The target is a peptidase M15C domain-containing protein from Sphingomonas: MADSRRLEDLHPRVRGMAERLLADAKAAGIPLTVTFTLRSMETQAALYAQGRTKPGKVVTNARAGYSFHNFGLALDVVPTELLKLPNWGDTKGHQKRTDDLWRQVGAIGKAIGFRWGGDFKSIKDRPHFEWSGTLALADLRAGKSPAVGQA

The starting design is a 68-residue minibinder: RIFFKFAGMNPEEFEKWLKKRLAELRKELEEMEKKGLEGTKRYKALLREYIEFRIDLIVLIKIHFNPH

Backbone model:
């Protein structure tokens, strides 16, 4: 299982939602680039082990199974225009436009049914969108999965 | 692309390399922009490379520093 930026690696329900997010954002004049979908549990576990059970510096505090990305239930997107700009367009008077772009993308994703990382209380994550039905990460670690075809 | 596993670098070494490479590309792109060369094949190739390394850095930071 490898890390991915492909929509094909998402849970089927989330894949359909992500396709709609990309289409609706494009229709609103904000083409998006997908930067991340599936995150390998094996990769994350190996990184977590560094500096703990294996030699090297500690490089992450994130354990495998503690991200919806590990289960194909999240994706990250960025407005394509921001990838061309230094500092995500945070300089030279672009901050309001950048904030407005993120708010619009967030609103589009929420209208589709995603939870948006820009609304997170602790660490905000504007690129991040996730959906898990009614399941929490603990349910997913226990082997549960959201239903594919149920509304 | 999550190719830092294939480059043989640890994540901290790869982050430093990416930041250095991005700064070099940004400088060259800005010099070409001052000369009006945005339409050239070279400019477009450099911009594509910049965007791909930008995505690599975004993904690296997300994996290492973001619990989401």
């Amino acid at each position: 299982m490898a890390d991915s930026r492909r929509l094909e690696d998402l849970h089927p329900r989330v894949r359909g939602m992500a396709e709609r997010l990309l289409a609706d954002a494009k229709a609103a004049g904000i083409p998006l680039t997908v930067t991340f979908t599936l995150r390998s549990m094996e990769t994350q576990a190996a990184l977590y082990a560094q500096g703990r059970t294996k030699p090297g510096k500690v490089v992450t505090n994130a354990r495998a199974g503690y991200s919806f990305h590990n289960f194909g239930l999240a994706l990250d997107v960025v407005p394509t225009e921001l990838l061309k700009l230094p500092n995500w367009g945070d300089t030279k008077g672009h901050q309001k436009r950048t904030d407005d772009l993120w708010r619009q993308v967030g609103a589009i994703g929420k209208a589709i049914g995603f939870r948006w990382g820009g609304d997170f209380k602790s660490i905000k994550d504007r690129p991040h969108f996730e959906w898990s039905g009614t399941l929490a990460l603990a349910d997913l670690r226990a082997g549960k999965s959201p239903a594919v075809g149920q509304a | 692309r999550i190719f830092f596993k294939f480059a043989g670098m640890n994540p901290e070494e790869f982050e430093k390399w990416l930041k250095k490479r991005l700064a070099e590309l940004r400088k060259e792109l800005e010099e070409m922009e001052k000369k009006g060369l945005e339409g050239t094949k070279r400019y477009k190739a450099l911009l594509r490379e910049y965007i791909e390394f930008r995505i690599d850095l975004i993904v690296l930071i997300k994996i290492h520093f973001n619990p989401h």

The binder's third helix runs from a patch formed by target Leu83, Lys84 and Trp88 to a polar pocket lined by target His69, Asp76, Asp125 and His128. Its tail reaches target Phe120 and Ile123. All structures are predictions, and the binding outcomes describe computed interface quality, untested by experiment. Each mutant is built on and compared with the best design so far, called the template.

## Mutant 1

With glutamine in place of Arg54, in the third helix, computed binding goes up sharply. Both residues hydrogen-bond to the backbone of target Leu83 and Leu85, but glutamine also rests against Leu83 and Trp88 and hydrogen-bonds to the latter. The shorter, neutral amide probably fits this largely nonpolar patch more snugly. This mutant becomes the template.

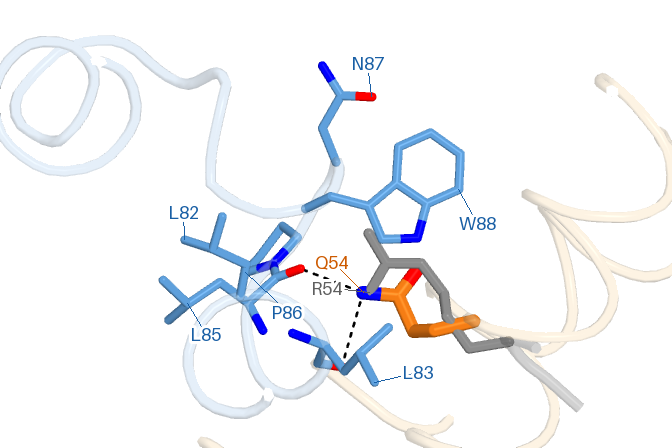
Glutamine (orange) in place of Arg54 (gray), with target residues including Leu83, Leu85 and Trp88 in blue. Each close-up shows one of several predicted models, with close polar atoms joined by dashes; the description keeps to bonds found in a majority of the models.

## Mutant 2

Alanine in place of Lys41 leaves computed binding essentially unchanged. Neither residue, early in the third helix, makes lasting contact with the target, which plausibly explains the indifference. The template keeps lysine.

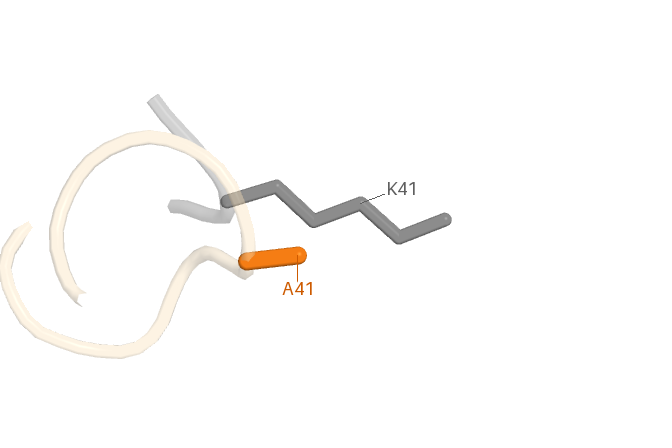
Alanine in place of Lys41, with no target residue near enough to draw.

## Mutant 3

This mutant has asparagine in place of Ile2, leucine in place of Ile55, phenylalanine in place of Ile63 and glutamine in place of His68. Computed binding goes down steeply. Position 2 releases target Asp3, position 55 loses target Arg5 and Thr35, and position 68 now only grazes target Phe120 and Asp125. Phe63 finds new neighbours, apparently without compensating.

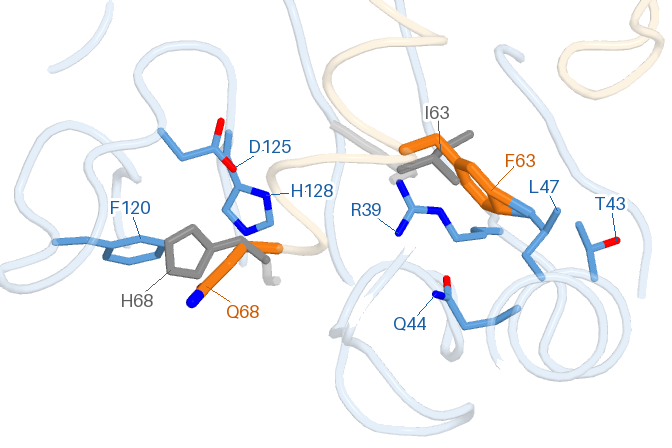
Phenylalanine in place of Ile63 and glutamine in place of His68, near target Arg39, Leu47 and Phe120.

## Mutant 4

Leucine in place of Lys62, late in the third helix, sends computed binding far down. Lysine forms salt bridges with target Asp76 and Asp125 and hydrogen bonds with His69 and His128, whereas leucine merely touches target Pro127. A hydrocarbon side chain presumably leaves this acidic pocket unsatisfied.

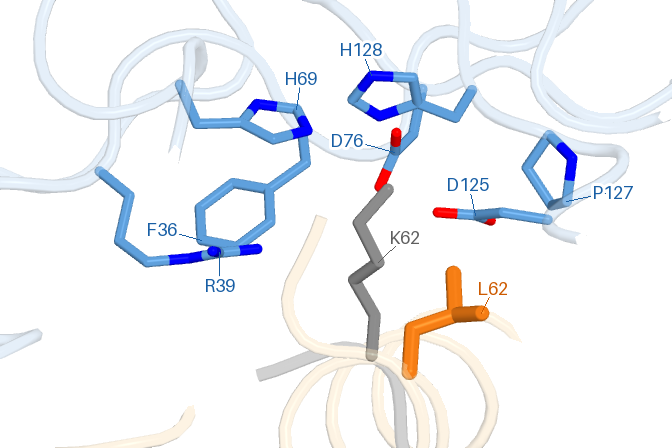
Leucine in place of Lys62, near target His69, Asp76, Asp125 and His128.

## Mutant 5

Given glutamate in place of Phe4, isoleucine in place of both Phe14 and Leu22, and arginine in place of Gln54, computed binding goes down markedly. Only position 54 steadily touches the target, and arginine forfeits glutamine's contacts with target Trp88. Undoing mutant 1 likely explains much of the loss, though the other edits could affect the fold.

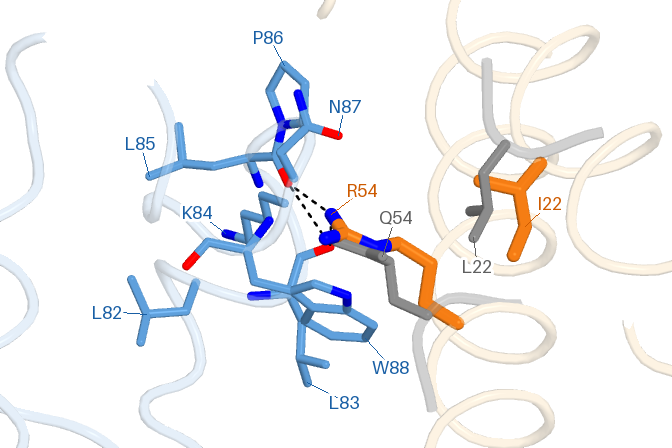
Arginine in place of Gln54 and isoleucine in place of Leu22, with target Leu83 and Trp88.

## Mutant 6

With glutamate in place of Lys62, computed binding goes down sharply. Glutamate gains a salt bridge to target Arg39, but sets a negative charge beside target Asp76 and Asp125, formerly lysine's partners. Repulsion and lost bonds probably outweigh the new pairing.

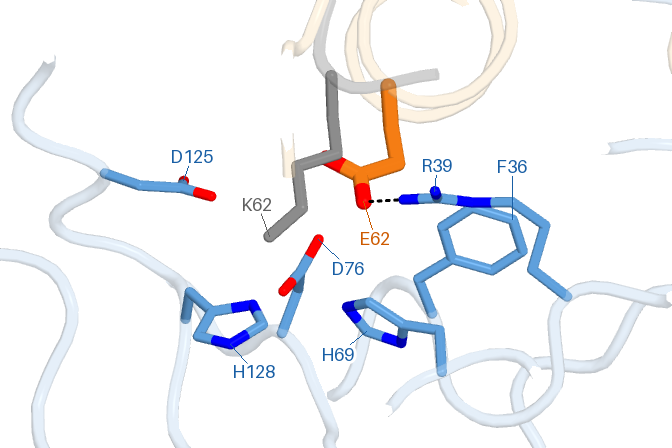
Glutamate in place of Lys62, near target Arg39, Asp76 and Asp125.

## Mutant 7

Here valine stands in place of Leu57, threonine in place of both Ile58 and Ile61, and lysine in place of Pro67. Computed binding goes far down. The three original helix residues all lean on target Trp88; Val57 and Thr58 still do, but Thr61 hardly reaches it. Position 67 trades target Ile123 for Arg126, and the binder shifts. Smaller or more polar side chains may cover the tryptophan ring poorly.

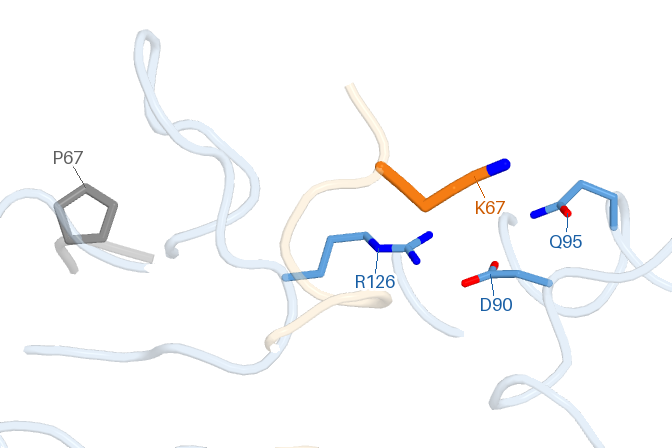
Lysine in place of Pro67, near target Arg126, with the old binder overlaid on the new pose.

## Mutant 8

Tyrosine in place of Ile51, in the third helix, drives computed binding steeply down. Both residues lie against target Leu83 and Lys84, but binder Gln54 loses its backbone hydrogen bond to target Trp88. The bulky ring may keep the helix from seating closely.

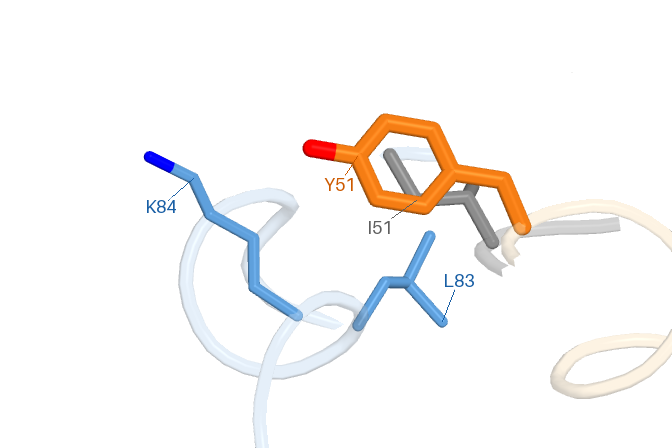
Tyrosine in place of Ile51, beside target Leu83 and Lys84.

## Mutant 9

With leucine in place of both Ile2 and Ile55, proline in place of Ile58 and glutamine in place of Asn66, computed binding goes down greatly. The binder moves, position 58 nearly leaves target Trp88, and position 66 loses its hydrogen bond to target Asp125. Proline may distort the helix, although its effect is not isolated.

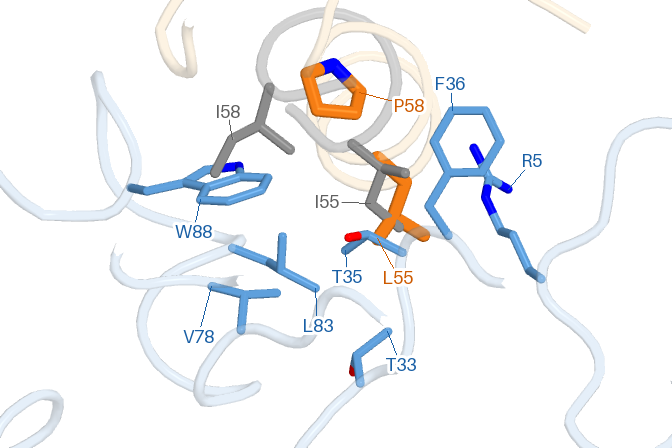
Leucine in place of Ile55 and proline in place of Ile58, near target Leu83 and Trp88.

## Mutant 10

The edits are tyrosine in place of Gln54, phenylalanine in place of Lys62, leucine in place of Pro67 and arginine in place of His68. Computed binding goes down sharply. The binder cannot be placed reliably, so its new contacts are unknown. Removing the hydrogen-bonding groups of Gln54 and Lys62 together is a plausible cause.

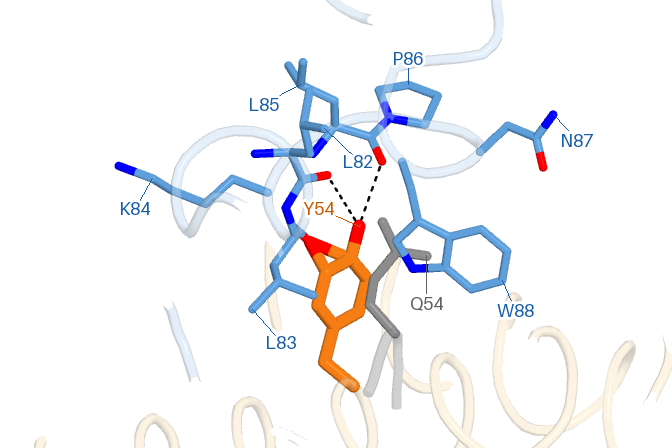
Tyrosine in place of Gln54, with target Leu83, Leu85 and Trp88.

## Mutant 11

Alanine in place of Ile2, phenylalanine in place of Ile55, isoleucine in place of Leu57 and asparagine in place of His68 together take computed binding far down. The original residues touch target Asp3, Leu83, Trp88 and Phe120, respectively. No trustworthy arrangement emerges for the mutant, so contacts cannot explain the loss.

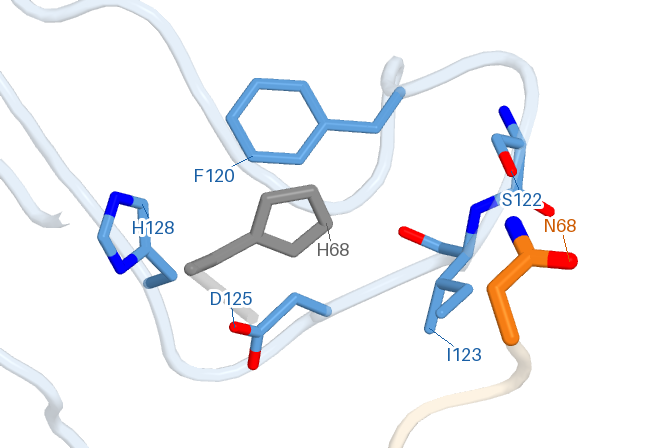
Asparagine in place of His68, overlaid on the template's pose near target Phe120, Ile123 and Asp125.

## Mutant 12

This mutant has glutamate in place of Phe4, arginine in place of Lys20, valine in place of Ile51 and leucine in place of Ile58. Computed binding goes up. Positions 4 and 20 remain without stable target contacts, Val51 retains target Leu83 and Lys84, and Leu58 retains target Trp88. Elsewhere, some packing is lost, but binder Phe3 gains target Thr43, and the backbones of binder Gly8 and Met9 hydrogen-bond to target Gln50. A subtle reseating may be responsible, though no single edit can be credited. All four pass into the new template.

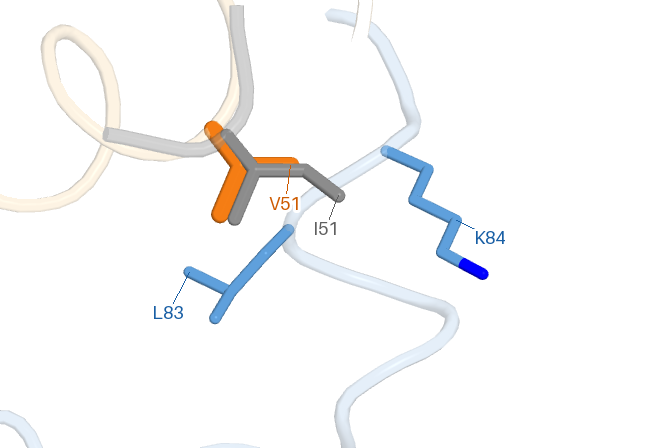
Valine in place of Ile51, beside target Leu83 and Lys84.

## Mutant 13

With tyrosine in place of both Phe3 and His68, tryptophan in place of Pro11 and glutamine in place of Asn66, computed binding goes down. Tail positions 66 and 68 both lose hydrogen bonds to target Asp125, and the backbone bonds to target Gln50 disappear. A new bond from Gln66 to the backbone of target Lys124 seems insufficient compensation.

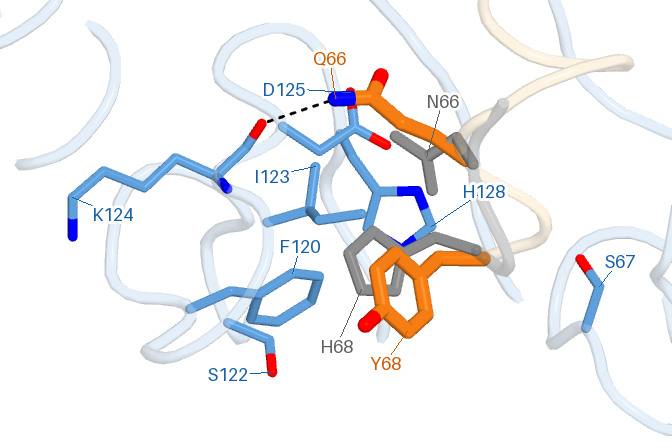
Tyrosine in place of His68 and glutamine in place of Asn66, near target Phe120, Lys124 and Asp125.

## Mutant 14

Leucine in place of Phe3, isoleucine in place of Leu58, tyrosine in place of Lys62 and phenylalanine in place of His68 bring computed binding down steeply. Tyr62 lies against target Asp125 and Pro127 without lysine's salt bridges, and position 68 leaves target Phe120 and Ile123. The missing charge probably contributes, as in mutant 4.

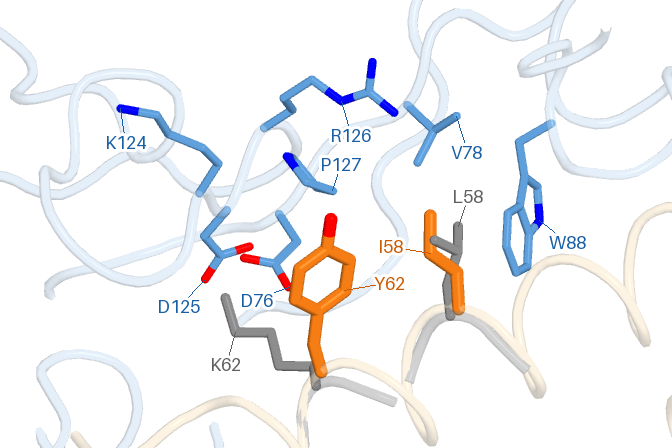
Tyrosine in place of Lys62 and isoleucine in place of Leu58, near target Asp76, Trp88 and Asp125.

## Mutant 15

The edits are tyrosine in place of Pro11, glutamine in place of Leu47, isoleucine in place of Leu58 and proline in place of Val59. Computed binding goes far down. The binder repositions, and position 58 parts from target Trp88. Because Ile58 holds that contact in earlier templates, a proline disturbing the helix is the likelier cause.

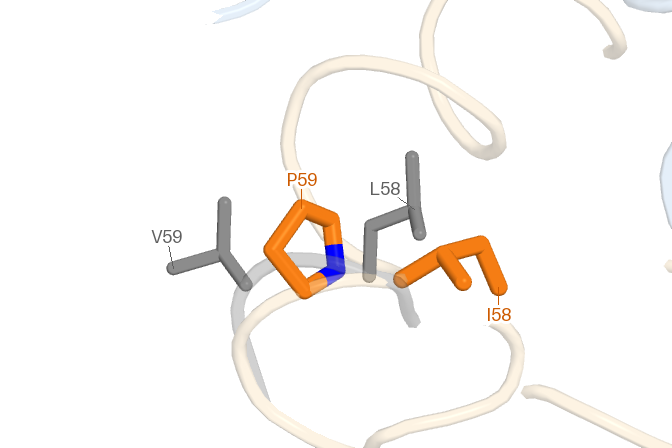
Isoleucine in place of Leu58 and proline in place of Val59, with the old binder overlaid on the new pose and no target residue nearby.

## Mutant 16

Given phenylalanine in place of Leu58, arginine in place of Lys62, lysine in place of Pro67 and tyrosine in place of His68, computed binding goes down greatly. Phe58 touches more of the target and Arg62 preserves the salt bridges, yet the bonds to target His69 and His128 vanish, and the tail releases target Phe120 and Ile123. Charge alone may not satisfy the pocket, though arginine is not tested separately.

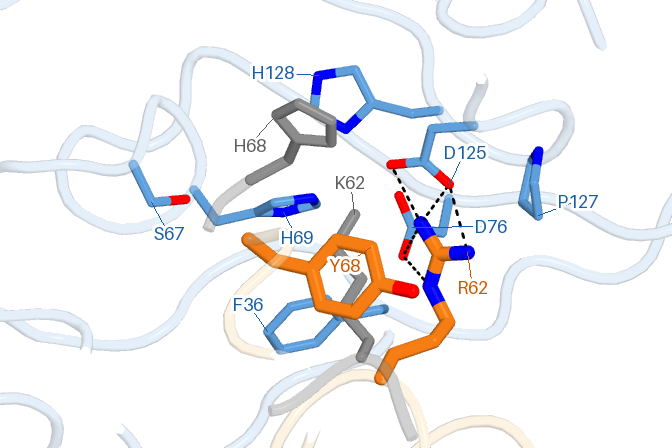
Arginine in place of Lys62 and tyrosine in place of His68, near target His69, Asp76, Asp125 and His128.

## Mutant 17

When valine stands in place of Arg26, in the second helix, computed binding goes down. Arginine hydrogen-bonds to the backbone of target Lys84 and rests on Pro86. Valine only brushes that proline, suggesting that both reach and a hydrogen-bond donor help here.

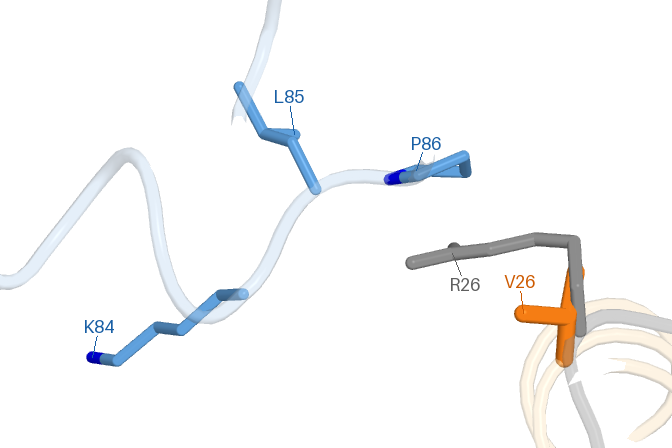
Valine in place of Arg26, near target Lys84 and Pro86.

## What the predictions favor

The best design is mutant 12, whose computed binding is far above the start and which carries Glu4, Arg20, Val51, Gln54 and Leu58: RIFEKFAGMNPEEFEKWLKRRLAELRKELEEMEKKGLEGTKRYKALLREYVEFQIDLLVLIKIHFNPH

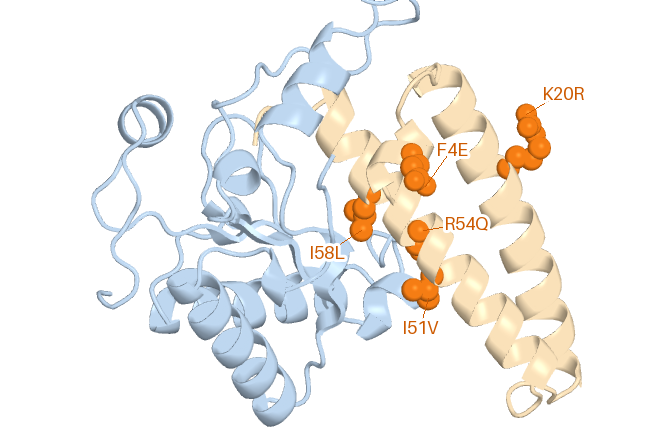
The final complex, with the target pale blue, the binder pale orange and side chains that differ from the start as orange spheres.

The predictions favor two polar anchors on the binder's third helix: glutamine at 54, bonding to the target backbone and Trp88, and lysine at 62, engaging the target's aspartate and histidine pocket. Single edits also support arginine at 26 and a compact aliphatic residue at 51.

Combined edits suggest, less firmly, keeping aliphatic side chains at 57, 58 and 61 around target Trp88, isoleucine at 55, and a tail of Asn66, Pro67 and His68 against target Phe120, Ile123 and Asp125. The predictions disfavor nonpolar or acidic residues at 62, arginine at 54, a bulky ring at 51 and, probably, proline within the third helix.